The target was a DUF2087 domain-containing protein from Micromonospora, possibly a single domain of the full protein. Its site was a largely helical surface, with nonpolar side chains bordered by charged ones. Every structure and outcome here reflects a model prediction rather than an experiment.

Target sequence: MSPDVILRSIADPRRLRALAAVVLGARSIADITRATGLSPREAAAAVRRLQQAGLVESDGAGLRPAYEKLRAVAADDGAVATESDVPQPLRPFVRDGRLVSMPAQQSKRRALLEHLTEVSFDADAVYSEPEVDDRLRRWCEGSSVDHVSVRRYLVEAEFLVRAGGVYARDRARLPAATAAEQHVTAMGLR

Starting minibinder: DDDDDDDDDDDAAAASLADIQESLDFLKDFIKEVEEYGIGSGEIREILRSIYRLLLRGRRRSASSS

This is the structural model for those sequences.
């Protein structure tokens, strides 16, 4: 399945809303219209497109998310473009989208961490710790580099910030809280 | 025959940056609600976040290919 097909299917807000309804348990076009406010024609068109992209399936019980395909998309997400995206000075340290080794020179290490952040995490997004670890584990797979150490480096270098078990590239994406509340809230205060 | 072509051709057209941004805004809020109220499994939440990041890449790709 091509990522471009999936992207075109979900970039439409109407199709994305229909997909969300199916994820929450909608089984029919009527369920989707009720959950989303789409007309029956709009909902049917959205479902057809989602089925063409392999994101929604139909069986005798009705509509369901194509969980195997969606898992494949989620697993592939951490394997960003591997070839042309790596800056030349960093190429000795990255192969096939994975870390071969961590640079000893501080300036190269910082540049690598910056690159890793840019290709693995989006500035507008927030992440749970398992999501961060999944991405870093993929980067470190098959090498001697420890993904927990990479996560620590990213936080220490302030490429990622965290509060309450939530990570982001931009502090404005985190809950507005005092410094003390940030780490106490992470322990489940809410 | 000719009556139905407009609907399919419109659906096949590349999404606008405005449509991609609307999808991003919706999904961000949806994911926050799902996580806040504990809706669905952790796997489903991770899948939704991966879809959100795919949209972000699409936004970058759409903006640069214009």
């Amino acid at each position: 399945m091509s990522p471009d097909v999936i992207l075109r299917s979900i970039a439409d807000p109407r199709r994305l809303r229909a997909l969300a309804a199916v994820v929450l348990g909608a089984r029919s076009i009527a369920d989707i219209t009720r959950a989303t406010g789409l007309s029956p024609r709009e909902a049917a068109a959205a479902v057809r497109r989602l089925q063409q992209a392999g994101l929604v399936e139909s069986d005798g019980a009705g509509l369901r998310p194509a969980y195997e395909k969606l898992r494949a998309v989620a697993a592939d997400d951490g394997a960003v473009a591997t070839e042309s995206d790596v800056p030349q000075p960093l190429r000795p340290f990255v192969r096939d989208g994975r870390l071969v080794s961590m640079p000893a020179q501080q300036s190269k290490r910082r540049a690598l961490l910056e690159h890793l952040t840019e290709v693995s995490f989006d500035a507008d997004a927030v992440y749970s710790e398992p999501e961060v670890d999944d991405r870093l584990r993929r980067w470190c797979e098959g090498s001697s580099v420890d993904h927990v150490s990479v996560r620590r480096y990213l936080v220490e270098a302030e490429f990622l910030v965290r509060a309450g078990g939530v990570y982001a590239r931009d502090r404005a994406r985190l809950p507005a809280a005092t410094a003390a509340e940030q780490h106490v809230t992470a322990m489940g205060l809410r | 025959d000719d009556d139905d072509d407009d609907d399919d051709d419109d659906d096949a057209a590349a999404a606008s940056l405005a449509d991609i941004q609307e999808s991003l805004d919706f999904l961000k809020d949806f994911i926050k609600e799902v996580e806040e109220y504990g809706i669905g499994s952790g796997e489903i939440r991770e899948i939704l976040r991966s879809i959100y990041r795919l949209l972000l890449r699409g936004r970058r790709r759409s903006a640069s290919s214009s």

The binder's second and third helices initially lay against target residues including Ile10, Leu16, Ala20, Leu24, Tyr67 and Leu70. Each candidate was built from, and compared with, the best design so far, called the working design.

The first candidate combined Asp6Ala, Ile44Gln and Ile47Met. Asp6 had no stable contact, while Ile44 rested on target Tyr67 and Ile47 on target Leu70. With these edits included, the binder was predicted to outbind the start by a wide margin, and all were kept. In a shifted pose, Gln44 hydrogen-bonded to the target's Val23 backbone, Met47 spanned Val23, Tyr67 and Leu70, and binder Leu48 settled against Ala20, Val23 and Leu24. Ala6 stayed free, so better packing around Val23 probably explained the gain.

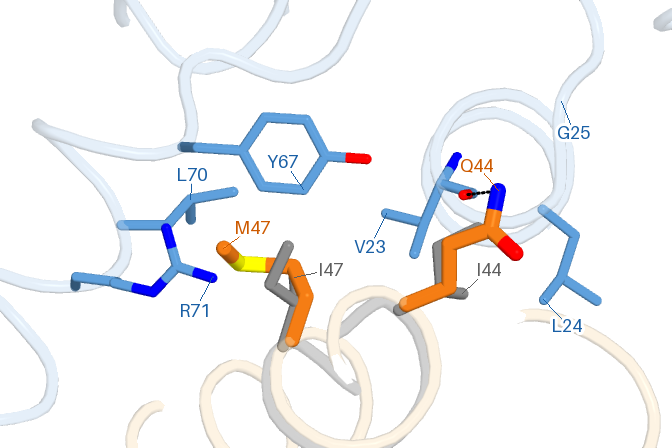
Ile47Met and Ile44Gln near Val23, Leu24, Tyr67 and Leu70, with old side chains gray, new ones orange and target residues blue. Each close-up shows one of several predicted models, with close polar atoms joined by dashes; a bond that most other predictions lack is treated as absent in the text.

Next came Phe30Pro, Met47Leu and Leu48Lys. Phe30 had covered target Ala20 and Leu24, beside the patch held by Met47 and Leu48. What this variant did to predicted binding was reduce it sharply. No reliable pose emerged. Proline may have disrupted the second helix, or lysine may have brought charge into a nonpolar patch.

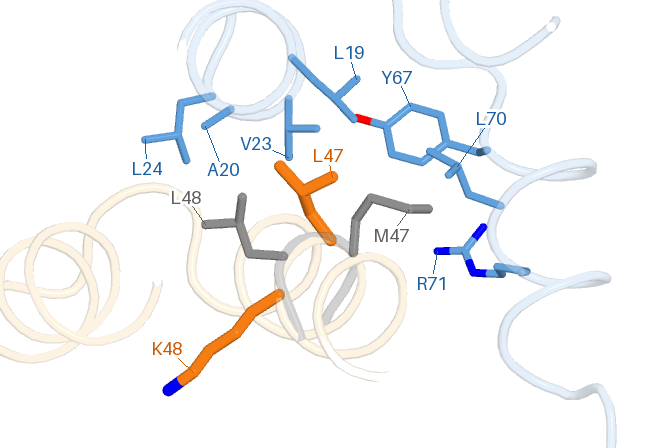
Met47Leu and Leu48Lys overlaid on the earlier pose, near target Ala20, Val23, Leu24 and Leu70.

Glu43Met and Leu56Phe replaced a salt bridge partner of target Arg71 and a leucine that grazed target Asp122. Put simply, the modelled binder stuck about as tightly as before, and neither edit was kept. Met43 found no lasting partner, while Phe56 lay against target Glu118 and Val119. The salt bridge was either dispensable or offset by new contacts.

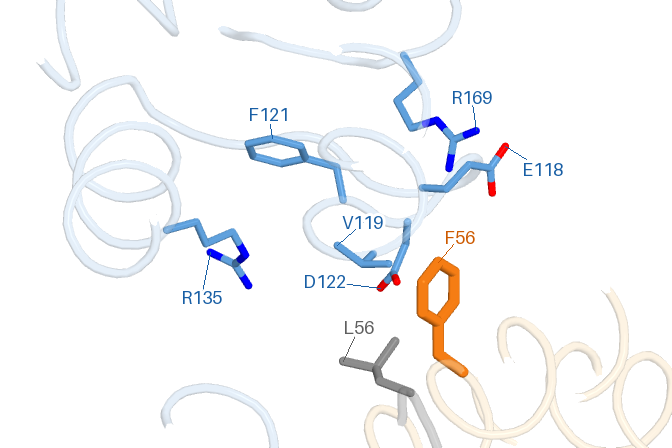
Leu56Phe near target Glu118, Val119 and Asp122.

Another candidate carried Ser23Asp, Leu27Pro and Tyr52Lys. Ser23 had hydrogen-bonded to the target's Ala11 backbone, Leu27 had touched target Leu16, and Tyr52 had no regular partner. The predicted binding verdict was strongly unfavorable. The complex could not be modelled with confidence. Charged aspartate cannot donate a hydrogen bond as serine does, and proline strains helices, so either could have been responsible.

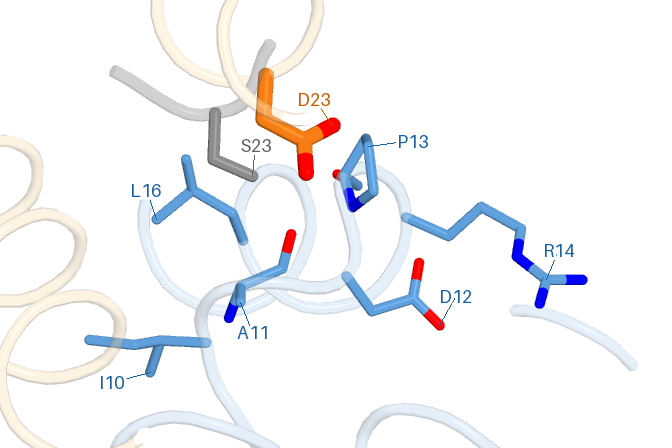
Ser23Asp overlaid on the earlier pose, near target Ile10, Ala11 and Leu16.

Phe26His, Leu55Phe and Arg59Phe followed. Phe26 had lain on target Leu16 and Arg17, Leu55 on Ile10, Ala11 and Leu16, and Arg59 had been unengaged. These edits seemed highly unfavorable to predicted binding. His26 touched target Pro13 instead, Phe55 reached Ile6, Ile10, Leu16 and Leu19, and Phe59 brushed Leu7. The pose moved, suggesting that the larger ring at 55 or the lost packing at 26 upset the fit.

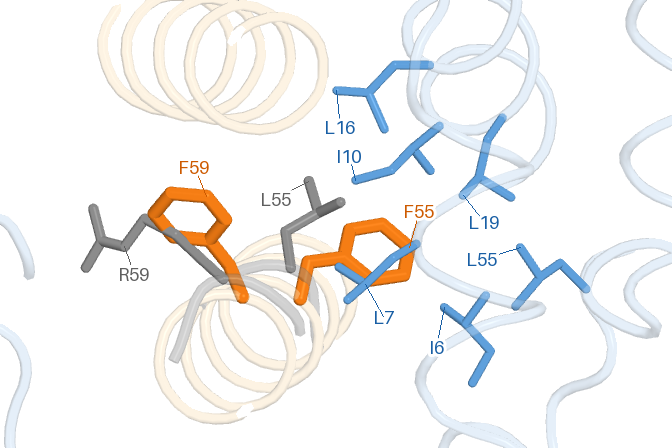
Leu55Phe and Arg59Phe, with the old binder overlaid, near target Ile6, Leu7, Ile10, Leu16 and Leu19.

Asp7Ser, Glu43Leu and Arg57Lys changed one free residue and the salt bridge partners of target Arg71 and Asp76, respectively. With them included, the binder was expected to track the working design closely, and they were set aside. Leu43 leaned on target Tyr67 and Lys57 on Asp77. Neither salt bridge appeared essential.

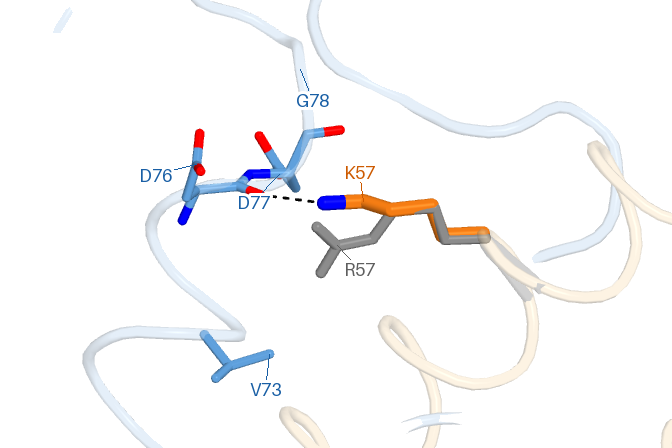
Arg57Lys, with the old binder overlaid, near target Asp76 and Asp77.

Ala14Gly, Lys28Arg and Met47Arg came together. Ala14 had skimmed target Arg8, Lys28 had no consistent contact, and Met47 had bridged Val23, Tyr67 and Leu70. Their effect on computed binding was a large reduction. No dependable pose was found. Arg47 was the likeliest cause, since it would put a charge against nonpolar side chains and near target Arg71.

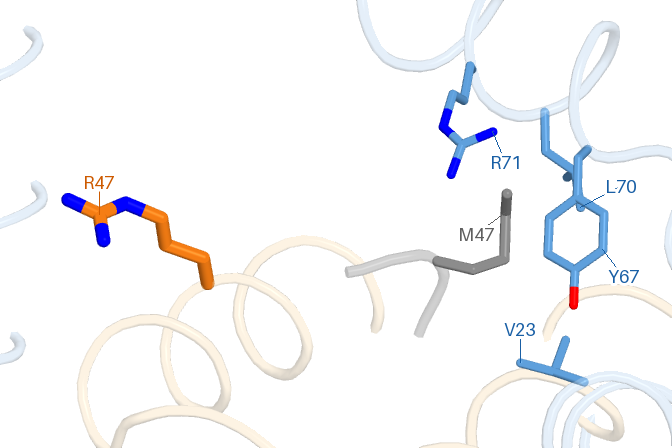
Met47Arg overlaid on the earlier pose, near target Val23, Tyr67, Leu70 and Arg71.

Arg59Gln and Ser64Phe altered positions near the binder's C-terminus that had no steady hold on the target. In short, predicted binding stayed much the same, as did the working design. Gln59 remained free and Phe64 only grazed target Pro87, probably burying too little surface to matter.

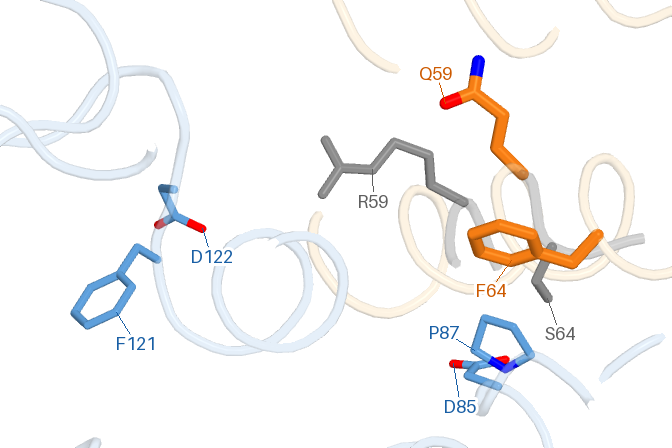
Ser64Phe and Arg59Gln, with target Asp85, Pro87, Phe121 and Asp122.

The next set was Lys28Leu, Leu48Lys and Leu56Met. Lys28 had been free, Leu48 had sat against target Ala20, Val23 and Leu24, and Leu56 had brushed Asp122. Here the computed verdict was heavily unfavorable, and no trustworthy pose formed. Both candidates containing Lys48 had now ended this way, suggesting that the patch resisted charge, although that edit was never tried alone.

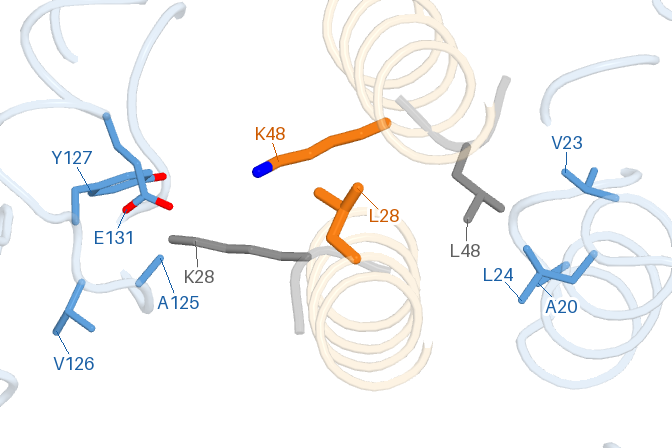
Leu48Lys and Lys28Leu overlaid on the earlier pose, with target Ala20, Val23, Leu24 and Tyr127.

Ala13Glu and Ala14Gly changed loop residues that lightly touched target Arg8. The pair seemed inconsequential for predicted binding and was dropped. Glu13 formed no lasting salt bridge, and Gly14 still skimmed Arg8. This made Gly14 an unlikely cause of the earlier loss with Arg47.

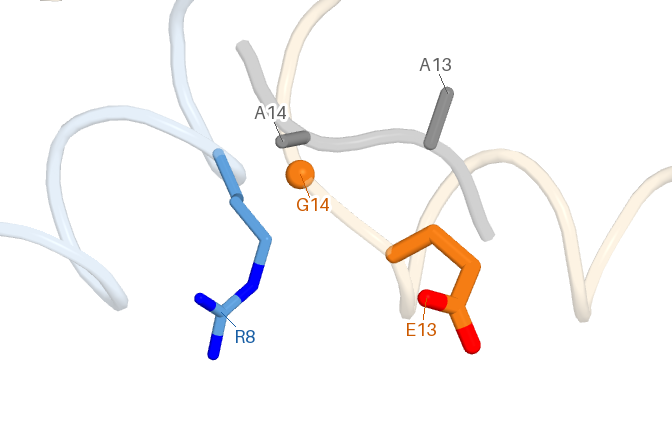
Ala14Gly and Ala13Glu near target Arg8.

Ala15Ile, Lys28Gly and Tyr37His were then combined. Ala15 had just reached target Arg8 and Ala11, while the others had no stable contacts. With these edits, the binder was predicted to outbind the working design, and all were carried forward. Ile15 packed against target Leu7 and Arg8, while Gly28 and His37 stayed free. The pose shifted, pairing binder Arg59 with target Asp124. Isoleucine's added bulk plausibly helped, though its share was not isolated.

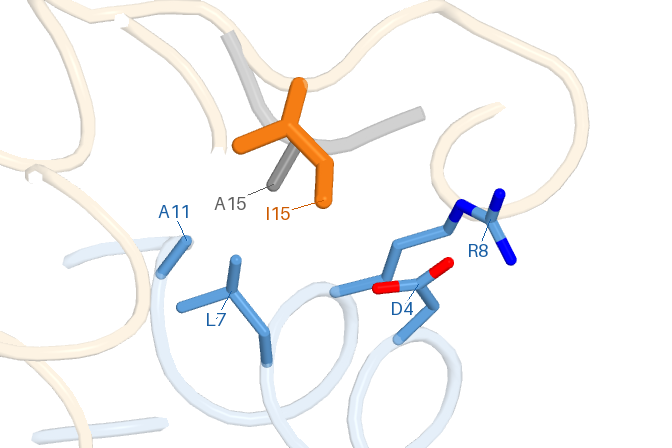
Ala15Ile, with the old binder overlaid, near target Leu7, Arg8 and Ala11.

Asp1Trp, Gln44Tyr and Arg49Asn came next. Asp1 had grazed target Arg41, Gln44 had bonded to the Val23 backbone, and binder Arg49 had formed a salt bridge with target Glu131. What this variant did to modelled binding was weaken it greatly. It had no credible pose. Tyrosine may have been too bulky for glutamine's place, and short, neutral asparagine could not preserve the salt bridge.

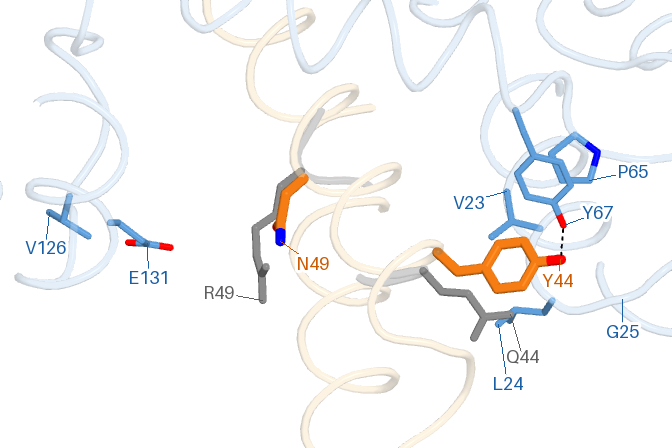
Gln44Tyr and Arg49Asn, with target Val23, Leu24 and Glu131.

Tyr52Gln and Arg61Tyr followed. Tyr52 by now lay on target Asp124 and Ala125, hydrogen-bonding to the Asp124 backbone, and Arg61 brushed Pro3. Put simply, the binder was predicted to stick much as before, and the edits were not adopted. Gln52 bonded to the backbone of target Asp124 and Val126, perhaps compensating for the lost ring, while Tyr61 had no steady partner.

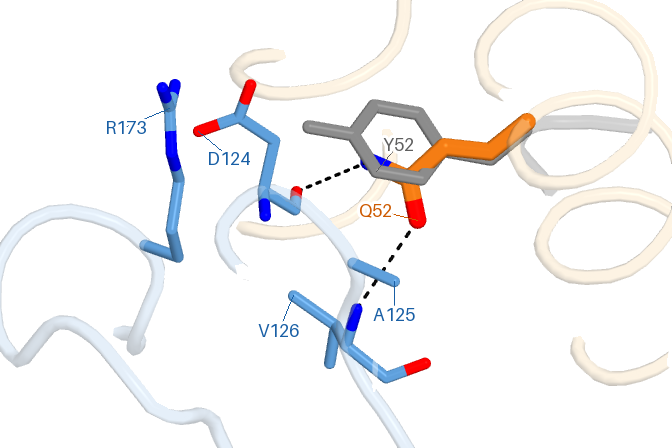
Tyr52Gln near target Asp124, Ala125 and Val126.

Ser23Asn, Met47Phe and Ser62Ala changed the hydrogen bond donor to target Ala11, the methionine against Val23, Tyr67 and Leu70, and a serine grazing Leu7. The predicted verdict was decidedly unfavorable. Asn23 bonded to the target's Ile10 and Ala11 backbone, and Phe47 additionally reached Leu19 and Pro65. However, binder Leu48, Leu54 and Leu55 lost touch with target Leu24, Val73 and Leu16, respectively. The larger side chains may have wedged their neighbors away.

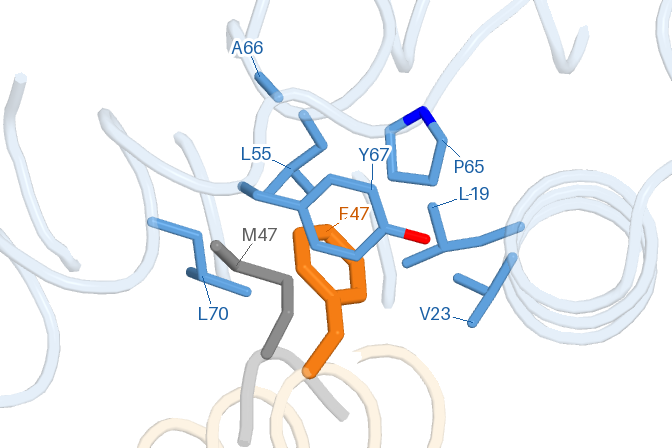
Met47Phe near target Leu19, Val23, Pro65, Tyr67 and Leu70.

Asp29Gln and Arg61Tyr replaced an unengaged aspartate and the arginine brushing target Pro3. This pair seemed unfavorable to computed binding. Gln29 stayed free, Tyr61 skimmed target Ala81, Thr82 and Asp85, and binder Arg59 lost its salt bridge to Asp124. Tyr61 had been tolerated alongside Gln52, which cast some suspicion on Gln29, but the contacts gave no clear explanation.

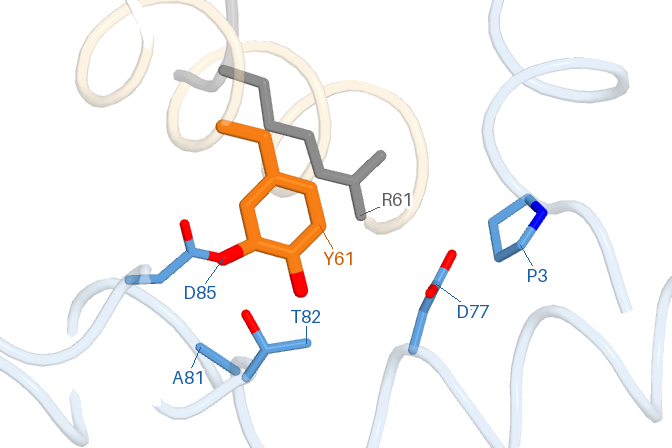
Arg61Tyr with target Pro3, Ala81, Thr82 and Asp85.

Phe30Leu and Ser50Ile changed the ring over target Ala20 and Leu24 and a serine that hardly reached target Ala74. With both included, the binder was expected to outbind the working design, and both were kept. Leu30 retained Leu24, while Ile50 packed against target Leu70, Arg71 and Ala74. Filling that space with a nonpolar side chain probably helped, although Leu30 may also have contributed.

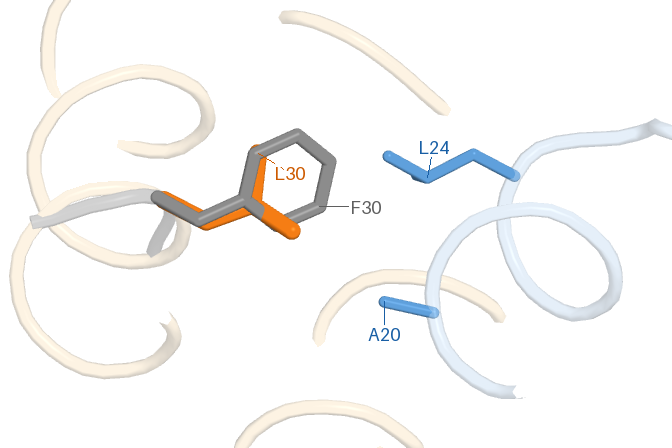
Phe30Leu, with the old binder overlaid, near target Ala20 and Leu24.

That candidate was the best overall, with a confidently modelled interface and far better predicted binding than the start. It carried Asp6Ala, Ala15Ile, Lys28Gly, Phe30Leu, Tyr37His, Ile44Gln, Ile47Met and Ser50Ile.

Final sequence: DDDDDADDDDDAAAISLADIQESLDFLGDLIKEVEEHGIGSGEQREMLRIIYRLLLRGRRRSASSS

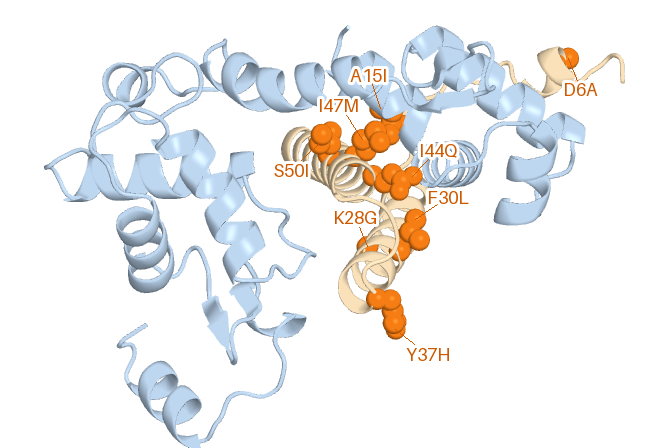
The final complex, with the target pale blue, the binder pale orange and changed side chains as orange spheres.

The predictions favored a well-fitted nonpolar core on the binder's third helix: flexible Met47 against target Val23, Tyr67 and Leu70, Leu48 against Ala20, Val23 and Leu24, Ile50 beside Leu70 and Ala74, and Leu55 on Ile10 and Leu16. Binder Phe26, Leu27 and Leu30 added packing from the second helix, and branched Ile15 covered target Leu7 and Arg8. At binder positions 23 and 44, serine and glutamine supplied hydrogen bonds to the target backbone, while the outlying salt bridges from 43 and 57 appeared replaceable.

Although the edits were always tried in groups, the predictions argued against charge at binder positions 23, 47 and 48, proline within the second helix, and aromatic rings at 44, 47 and 55. They favored side chains that filled an open space without displacing their neighbors.